Scientist: The binder covers a surface of an ester cyclase made of helices, strands and loops, where acidic side chains lie among hydrophobic ones.

The target sequence is: MGNNETNDEQICGSIDKNKEIVLKVAREGWSPVMVDKHCTEDYLMHYGGEILDRENLKEFMGAIHHALPDLHFEIEDMIAEEDKVVTRWKAEGTHKRTFQGVFPTNRKISFTGITISRVKGEKIAEDWEEVDQLNFTQQFGVYPDDI

The starting minibinder, 69 residues long, is: SSNFMLAIKVQNYLIQPDRVKTAEDIEALERYIEQVREELERTKNPRRKEQLRRYIAELEELLEKARRQ

How do they meet?

Colleague: Every structure and binding effect here is computed, not measured. On the binder's first helix, F4, M5 and I8 cover the patch around target L52 and F60, I15 rests on target A63 and H66, and Q11 and N12 hydrogen-bond to the target backbone. The binder's third helix meets the target loop from Q100 to F103.

Scientist: What happens with Q to D at binder position 11 and K to R at 49?

Colleague: That is predicted to diminish binding sharply. Q11 hydrogen-bonds to the backbone of target T98 and Q100 and leans on F99, while binder K49 has no lasting contact. Shorter, charged aspartate may fail to replace those bonds here, but the mutant cannot be placed reliably.

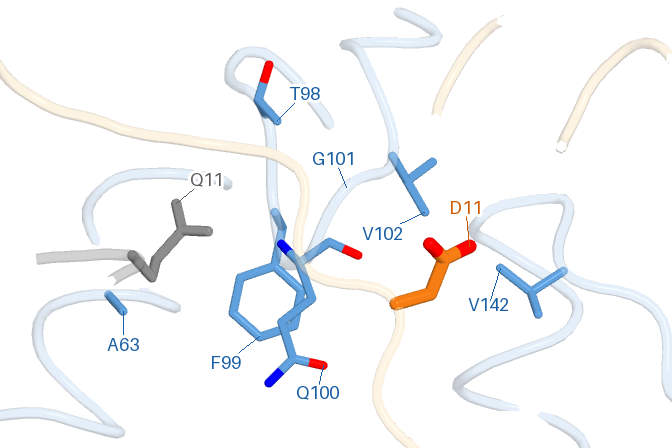
Q to D at position 11, overlaid on the earlier pose, with the old side chain gray, the new one orange and target residues, including T98 to Q100, blue. Here and below, any dashes link polar atoms that lie close in one sampled model; the discussion ignores those that don't recur across predictions.

Scientist: And Q to N at 11 with R to V at 54?

Colleague: This is a far poorer predicted binder, with no dependable pose. Asparagine keeps the amide but shortens its reach, and valine replaces a third-helix arginine that lies against target F103. Either change could be responsible.

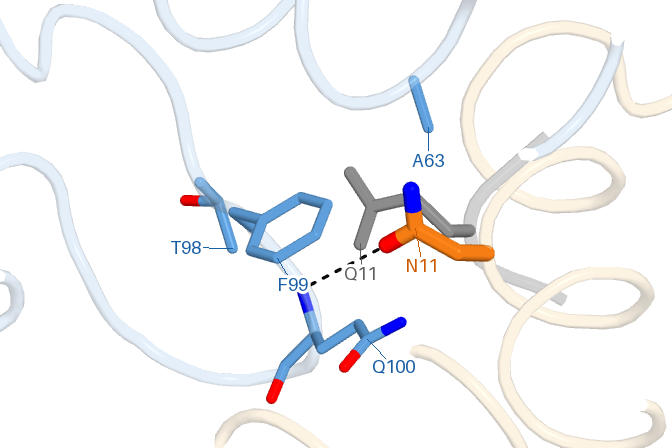
Q to N at position 11, near target T98, F99 and Q100.

Scientist: What about E to S at 58 alone?

Colleague: It is expected to hurt badly. E58, on the third helix, only grazes target F103, and serine makes no steady contact. Yet the binder shifts, losing its N12 bond to target E59 and its I15 packing on target A63. So faint an original contact hardly explains this.

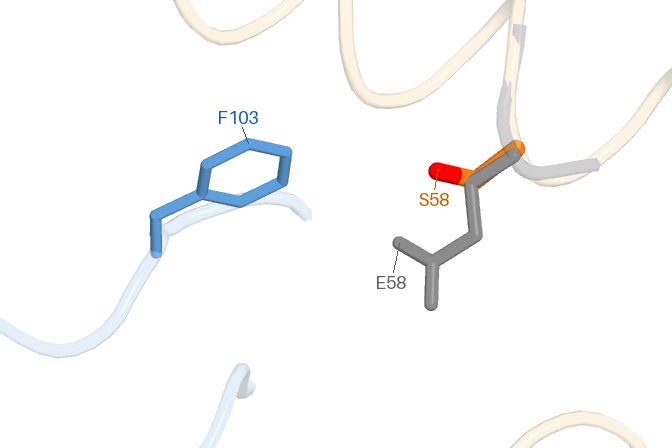
E to S at position 58, with target F103.

Scientist: How about K to T at 44 and Y to L at 55?

Colleague: The pair is disfavored by the calculation. Loop position 44 brushes target D146 either way. Y55 covers target Q100 and G101, whereas leucine reaches only G101, so losing the broad ring is the likelier cause.

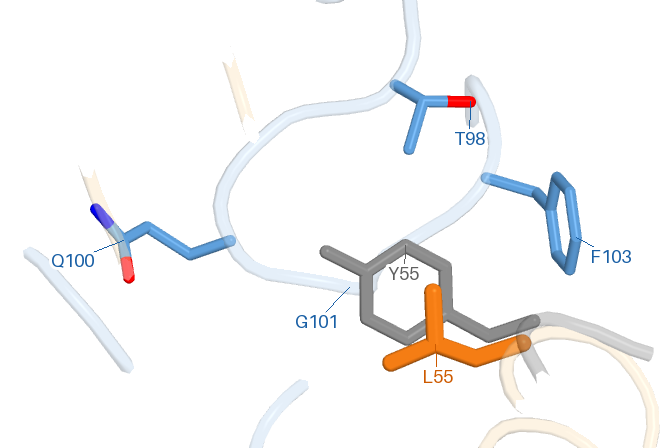
Y to L at position 55, beside target Q100, G101 and F103.

Scientist: And T to V at 43?

Colleague: Predicted binding is essentially unchanged. A hydroxyl becomes a methyl in a binder loop, and neither residue holds a contact with the target. The starting design remains the running best.

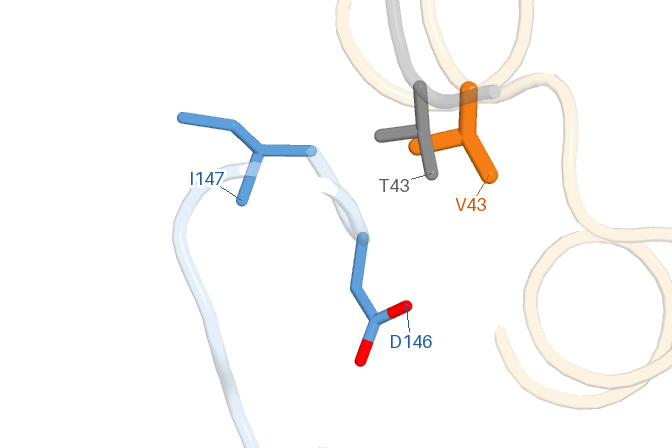
T to V at position 43, with target D146 and I147.

Scientist: What of N to M at 12 with N to S at 45?

Colleague: That is computed to be highly unfavorable, and no clear pose emerges. Methionine cannot reproduce N12's hydrogen bond to the backbone of target E59, and serine shortens a loop residue resting on target D146. Both may matter.

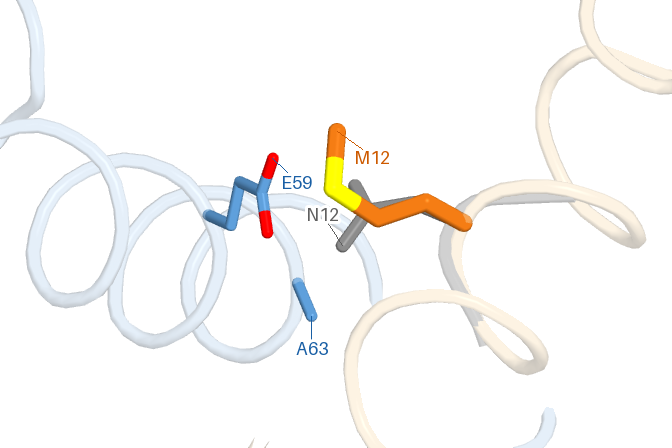
N to M at position 12, overlaid on the earlier pose near target E59 and A63.

Scientist: Suppose we take Q to N at 11 and N to H at 12?

Colleague: The mutant is strongly disfavored by the calculation, its placement uncertain. Both side chains stay polar, but the originals bond to the target backbone, which demands the right distance and angle. Polarity alone seems insufficient.

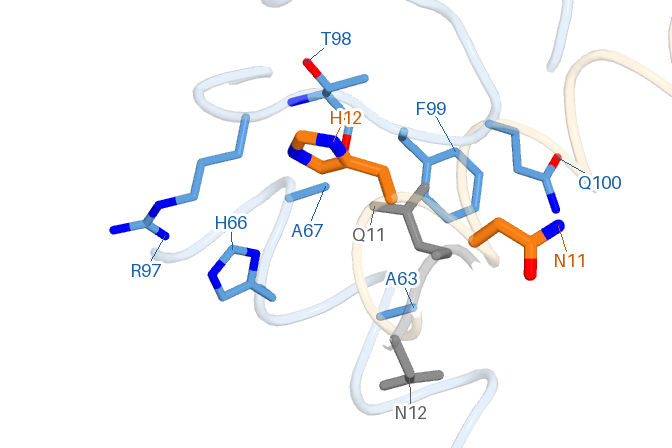
Q to N at position 11 and N to H at 12, overlaid on the earlier pose near target A63 and T98 to Q100.

Scientist: And F to Y at 4 with Q to W at 11?

Colleague: These changes are expected to hurt greatly. F4 nestles among target Y47, E50, L52 and F60, where an added hydroxyl may fit poorly, and tryptophan puts bulk in place of Q11's bonding amide. Without a trustworthy pose, both explanations are guesses.

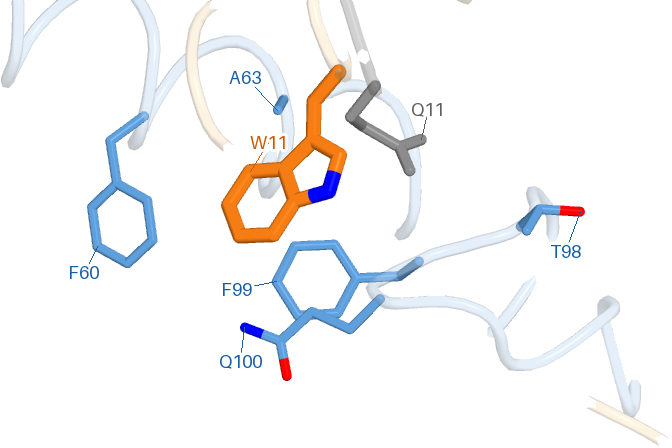
Q to W at position 11, near target F60, A63 and T98 to Q100.

Scientist: What about F to I at 4 and Y to F at 55?

Colleague: That is predicted to diminish binding. Isoleucine keeps only target E50, giving up Y47, L52 and F60. Phenylalanine at 55 keeps target G101 but loses Q100. Both sites cover less surface, so neither takes the blame alone.

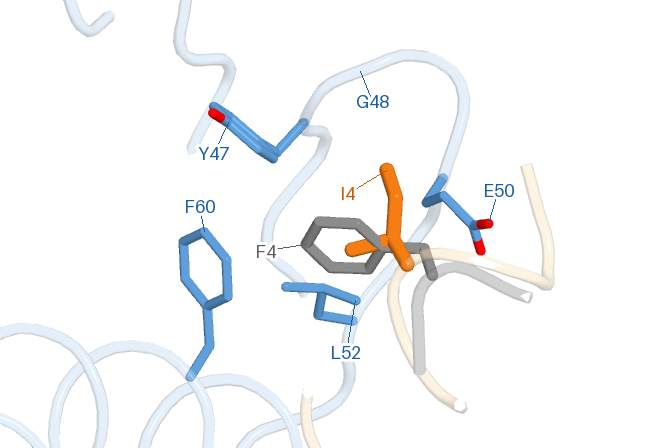
F to I at position 4, with target Y47, E50, L52 and F60.

Scientist: How about M to L at 5 and N to D at 12?

Colleague: The pair is predicted to boost binding and becomes the running best. Leucine only skims target L52 and N56, where methionine packed. D12 loses the backbone bond and sits against the like-charged target E59, and binder Q11 leaves target F99. However, binder K9 gains a salt bridge to E59, which may outweigh those costs.

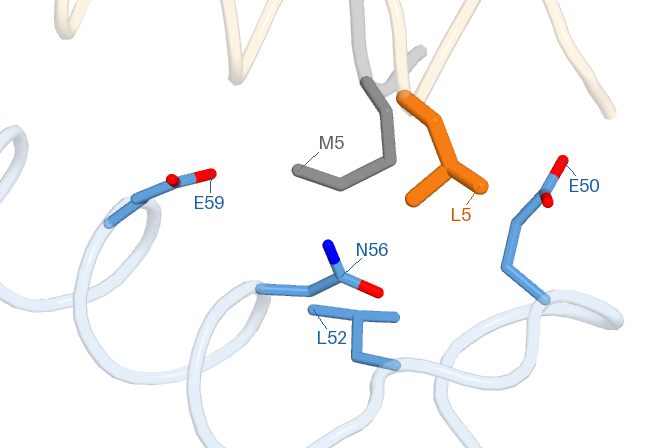
M to L at position 5, near target E50, L52, N56 and E59.

Scientist: From there, A to L at 7 and D to L at 12?

Colleague: This is a much poorer predicted binder, without a settled pose. A7 lightly touches target Q100, so leucine could crowd it. Leucine at 12 removes the repulsion with target E59, but may be too greasy for that polar spot.

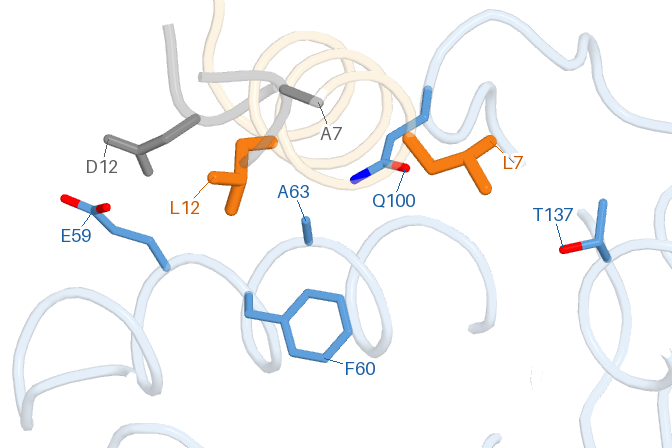
A to L at position 7 and D to L at 12, overlaid on the earlier pose near target E59, A63 and Q100.

Scientist: And Q to D at 11 with E to Q at 39?

Colleague: The combination is computed to be very unfavorable, and its pose is unresolved. It replaces Q11, which touches target A63 and bonds to the T98 and Q100 backbone. E39, on the binder's second helix, has no stable contact. Position 11 is the visible suspect, but this mutant does not isolate it.

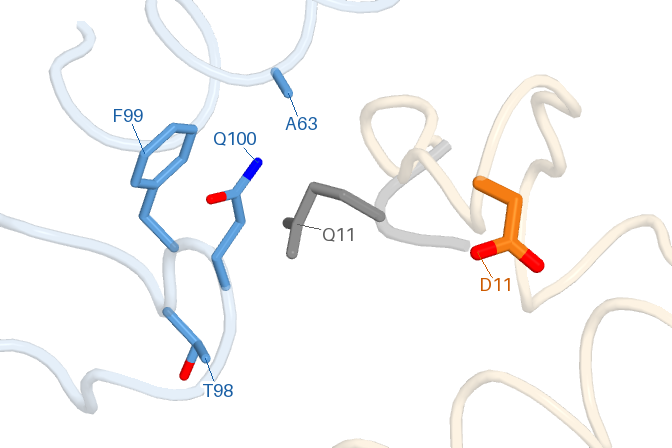
Q to D at position 11, overlaid on the earlier pose near target A63, T98 and Q100.

Scientist: What of Q to N at 16 with T to V at 43?

Colleague: That is favored by the calculation, and both changes carry forward. Neither new loop residue holds the target steadily, and T43's faint touch on target D146 disappears. The contacts don't explain the gain, and V43 alone was neutral in the starting design.

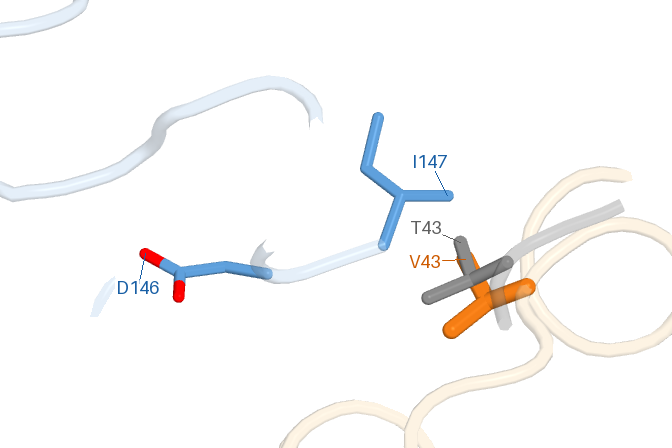
T to V at position 43, near target D146 and I147.

Scientist: Then L to E at 5 and K to F at 9?

Colleague: They are predicted to diminish binding severely, leaving no reliable pose. L5 rests on target N56, and K9 forms the salt bridge with target E59. Removing that positive charge while adding a negative one probably suits this acidic surface poorly.

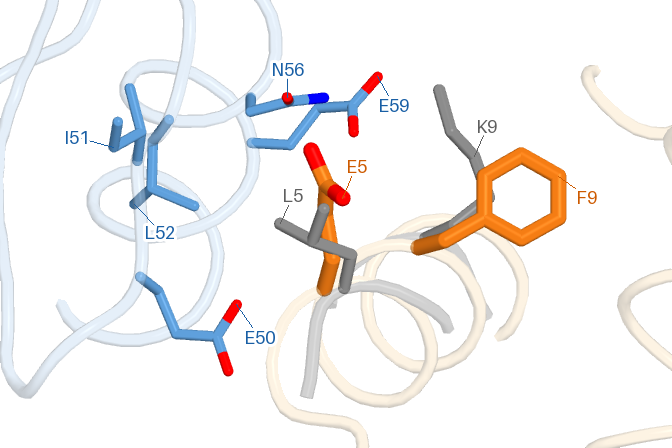
L to E at position 5 and K to F at 9, with target E50, L52, N56 and E59.

Scientist: What about Q to D at 11 by itself?

Colleague: It is expected to help, and joins the running best. Aspartate gives up target T98 and F99, but keeps A63 and the Q100 backbone bond, and now packs against Q100 too. So the shorter side chain can serve here. Its earlier poor showings may reflect the accompanying changes or the different surrounding sequence.

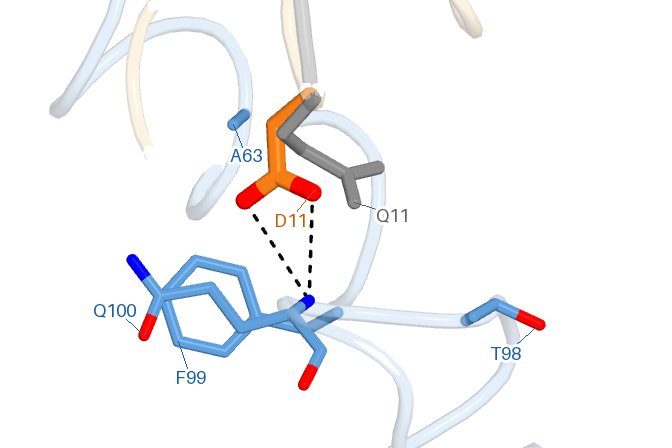
Q to D at position 11, beside target A63, T98, F99 and Q100.

Scientist: And F to E at 4 with Q to W at 51?

Colleague: This mutant is heavily disfavored by the calculation and cannot be positioned with confidence. F4's ring lies on target Y47, E50 and F60, where glutamate would bring charge against aromatic rings and another acid. Tryptophan may also be too large where binder Q51 meets target F103.

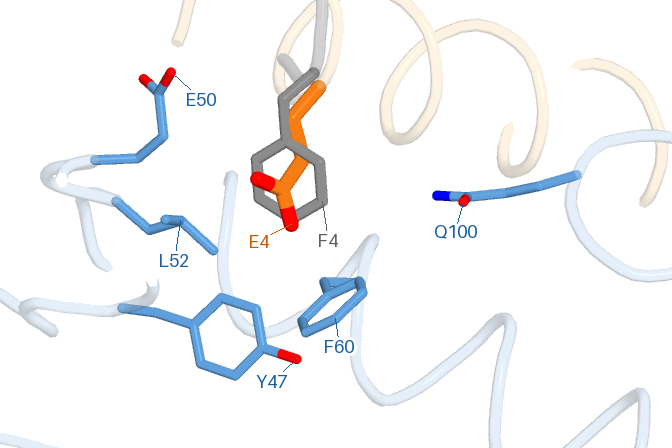
F to E at position 4, overlaid on the earlier pose near target Y47, E50 and F60.

Scientist: How about V to T at 43 and K to R at 44?

Colleague: The pair is computed to be about neutral, so it is not kept. Arginine settles against target D146 and I147, where lysine only brushed D146, and threonine grazes target D145. Binder Q51 loses target F103, perhaps cancelling the gain.

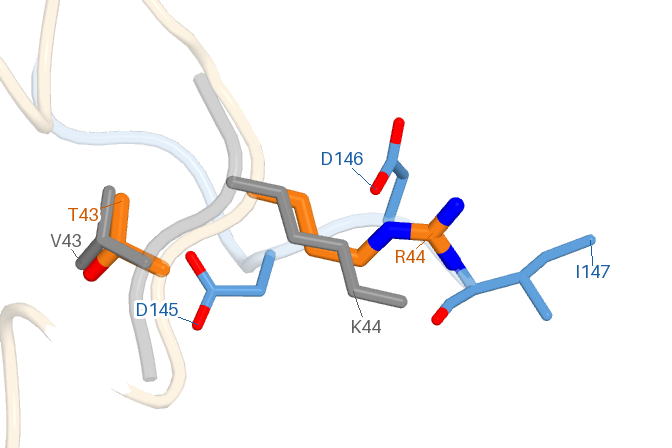
V to T at position 43 and K to R at 44, with target D145, D146 and I147.

Scientist: What of E to Q at 39 and E to V at 58?

Colleague: That is a better predicted binder and the new running best. Q39 hydrogen-bonds to the backbone of target D146 and touches I147, where glutamate had no steady contact. Binder V43, N45 and R48 also gain contacts with D146, while position 58 lets go of target F103. Shedding negative charge may ease the approach to the target's acidic tail, though the two changes share the credit.

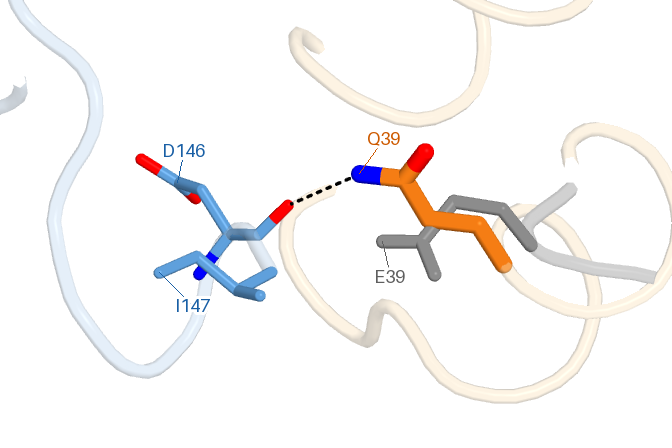
E to Q at position 39, beside target D146 and I147.

Scientist: And Y to I at 55?

Colleague: It is expected to hurt. Both residues touch target G101 and F103, so the contact partners give no explanation. A flat ring may simply fit this loop better than a branched side chain.

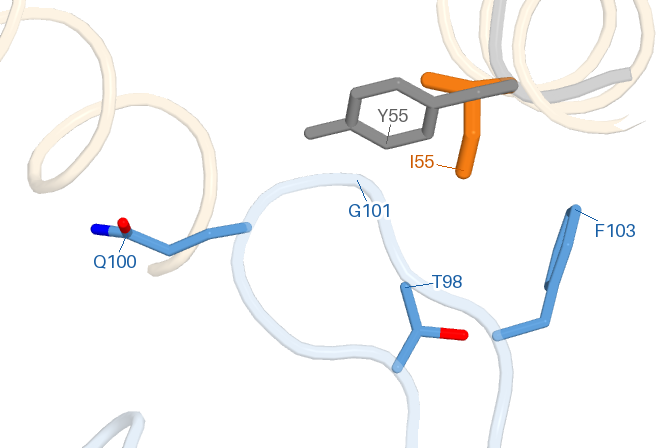
Y to I at position 55, near target Q100, G101 and F103.

Scientist: Which design comes out best overall?

Colleague: The one carrying M to L at 5, Q to D at 11, N to D at 12, Q to N at 16, E to Q at 39, T to V at 43 and E to V at 58. It is a far better predicted binder than the start, with a confidently modelled interface.

Its sequence is: SSNFLLAIKVDDYLINPDRVKTAEDIEALERYIEQVREQLERVKNPRRKEQLRRYIAVLEELLEKARRQ

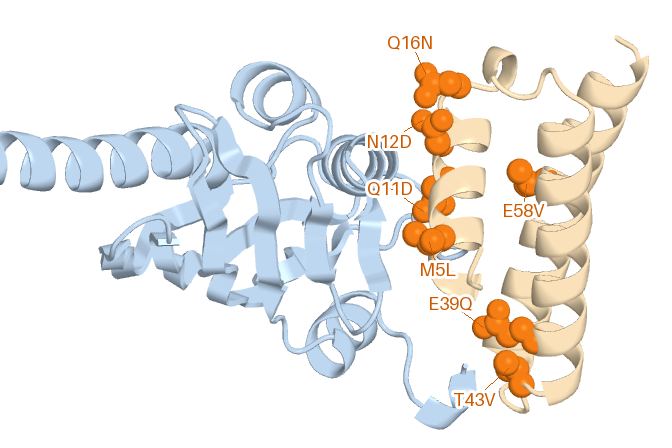
The whole final complex, with the target pale blue, the binder pale orange and side chains that differ from the start as orange spheres.

Scientist: So what does this target want from a binder?

Colleague: The predictions favor a hydrophobic face on the first helix: F4 against target Y47 and F60, L5 and I8 around target L52, and I15 on target A63 and H66. Beside it, they favor K9 pairing with target E59 and small polar residues at binder positions 11 and 12, where aspartate serves in the final sequence. On the third helix, they favor R48 bonding to the backbone of target G101, with R54 and Y55 against target F103. Neutral amides at binder positions 39 and 45 suit target D146.

They argue against replacing binder F4 or Y55, putting hydrophobic residues at 12, or giving up the K9 salt bridge, although much of that evidence comes from paired changes. Charge needs judging in context, since aspartate at binder position 11 appears both in far poorer predicted binders and in the best.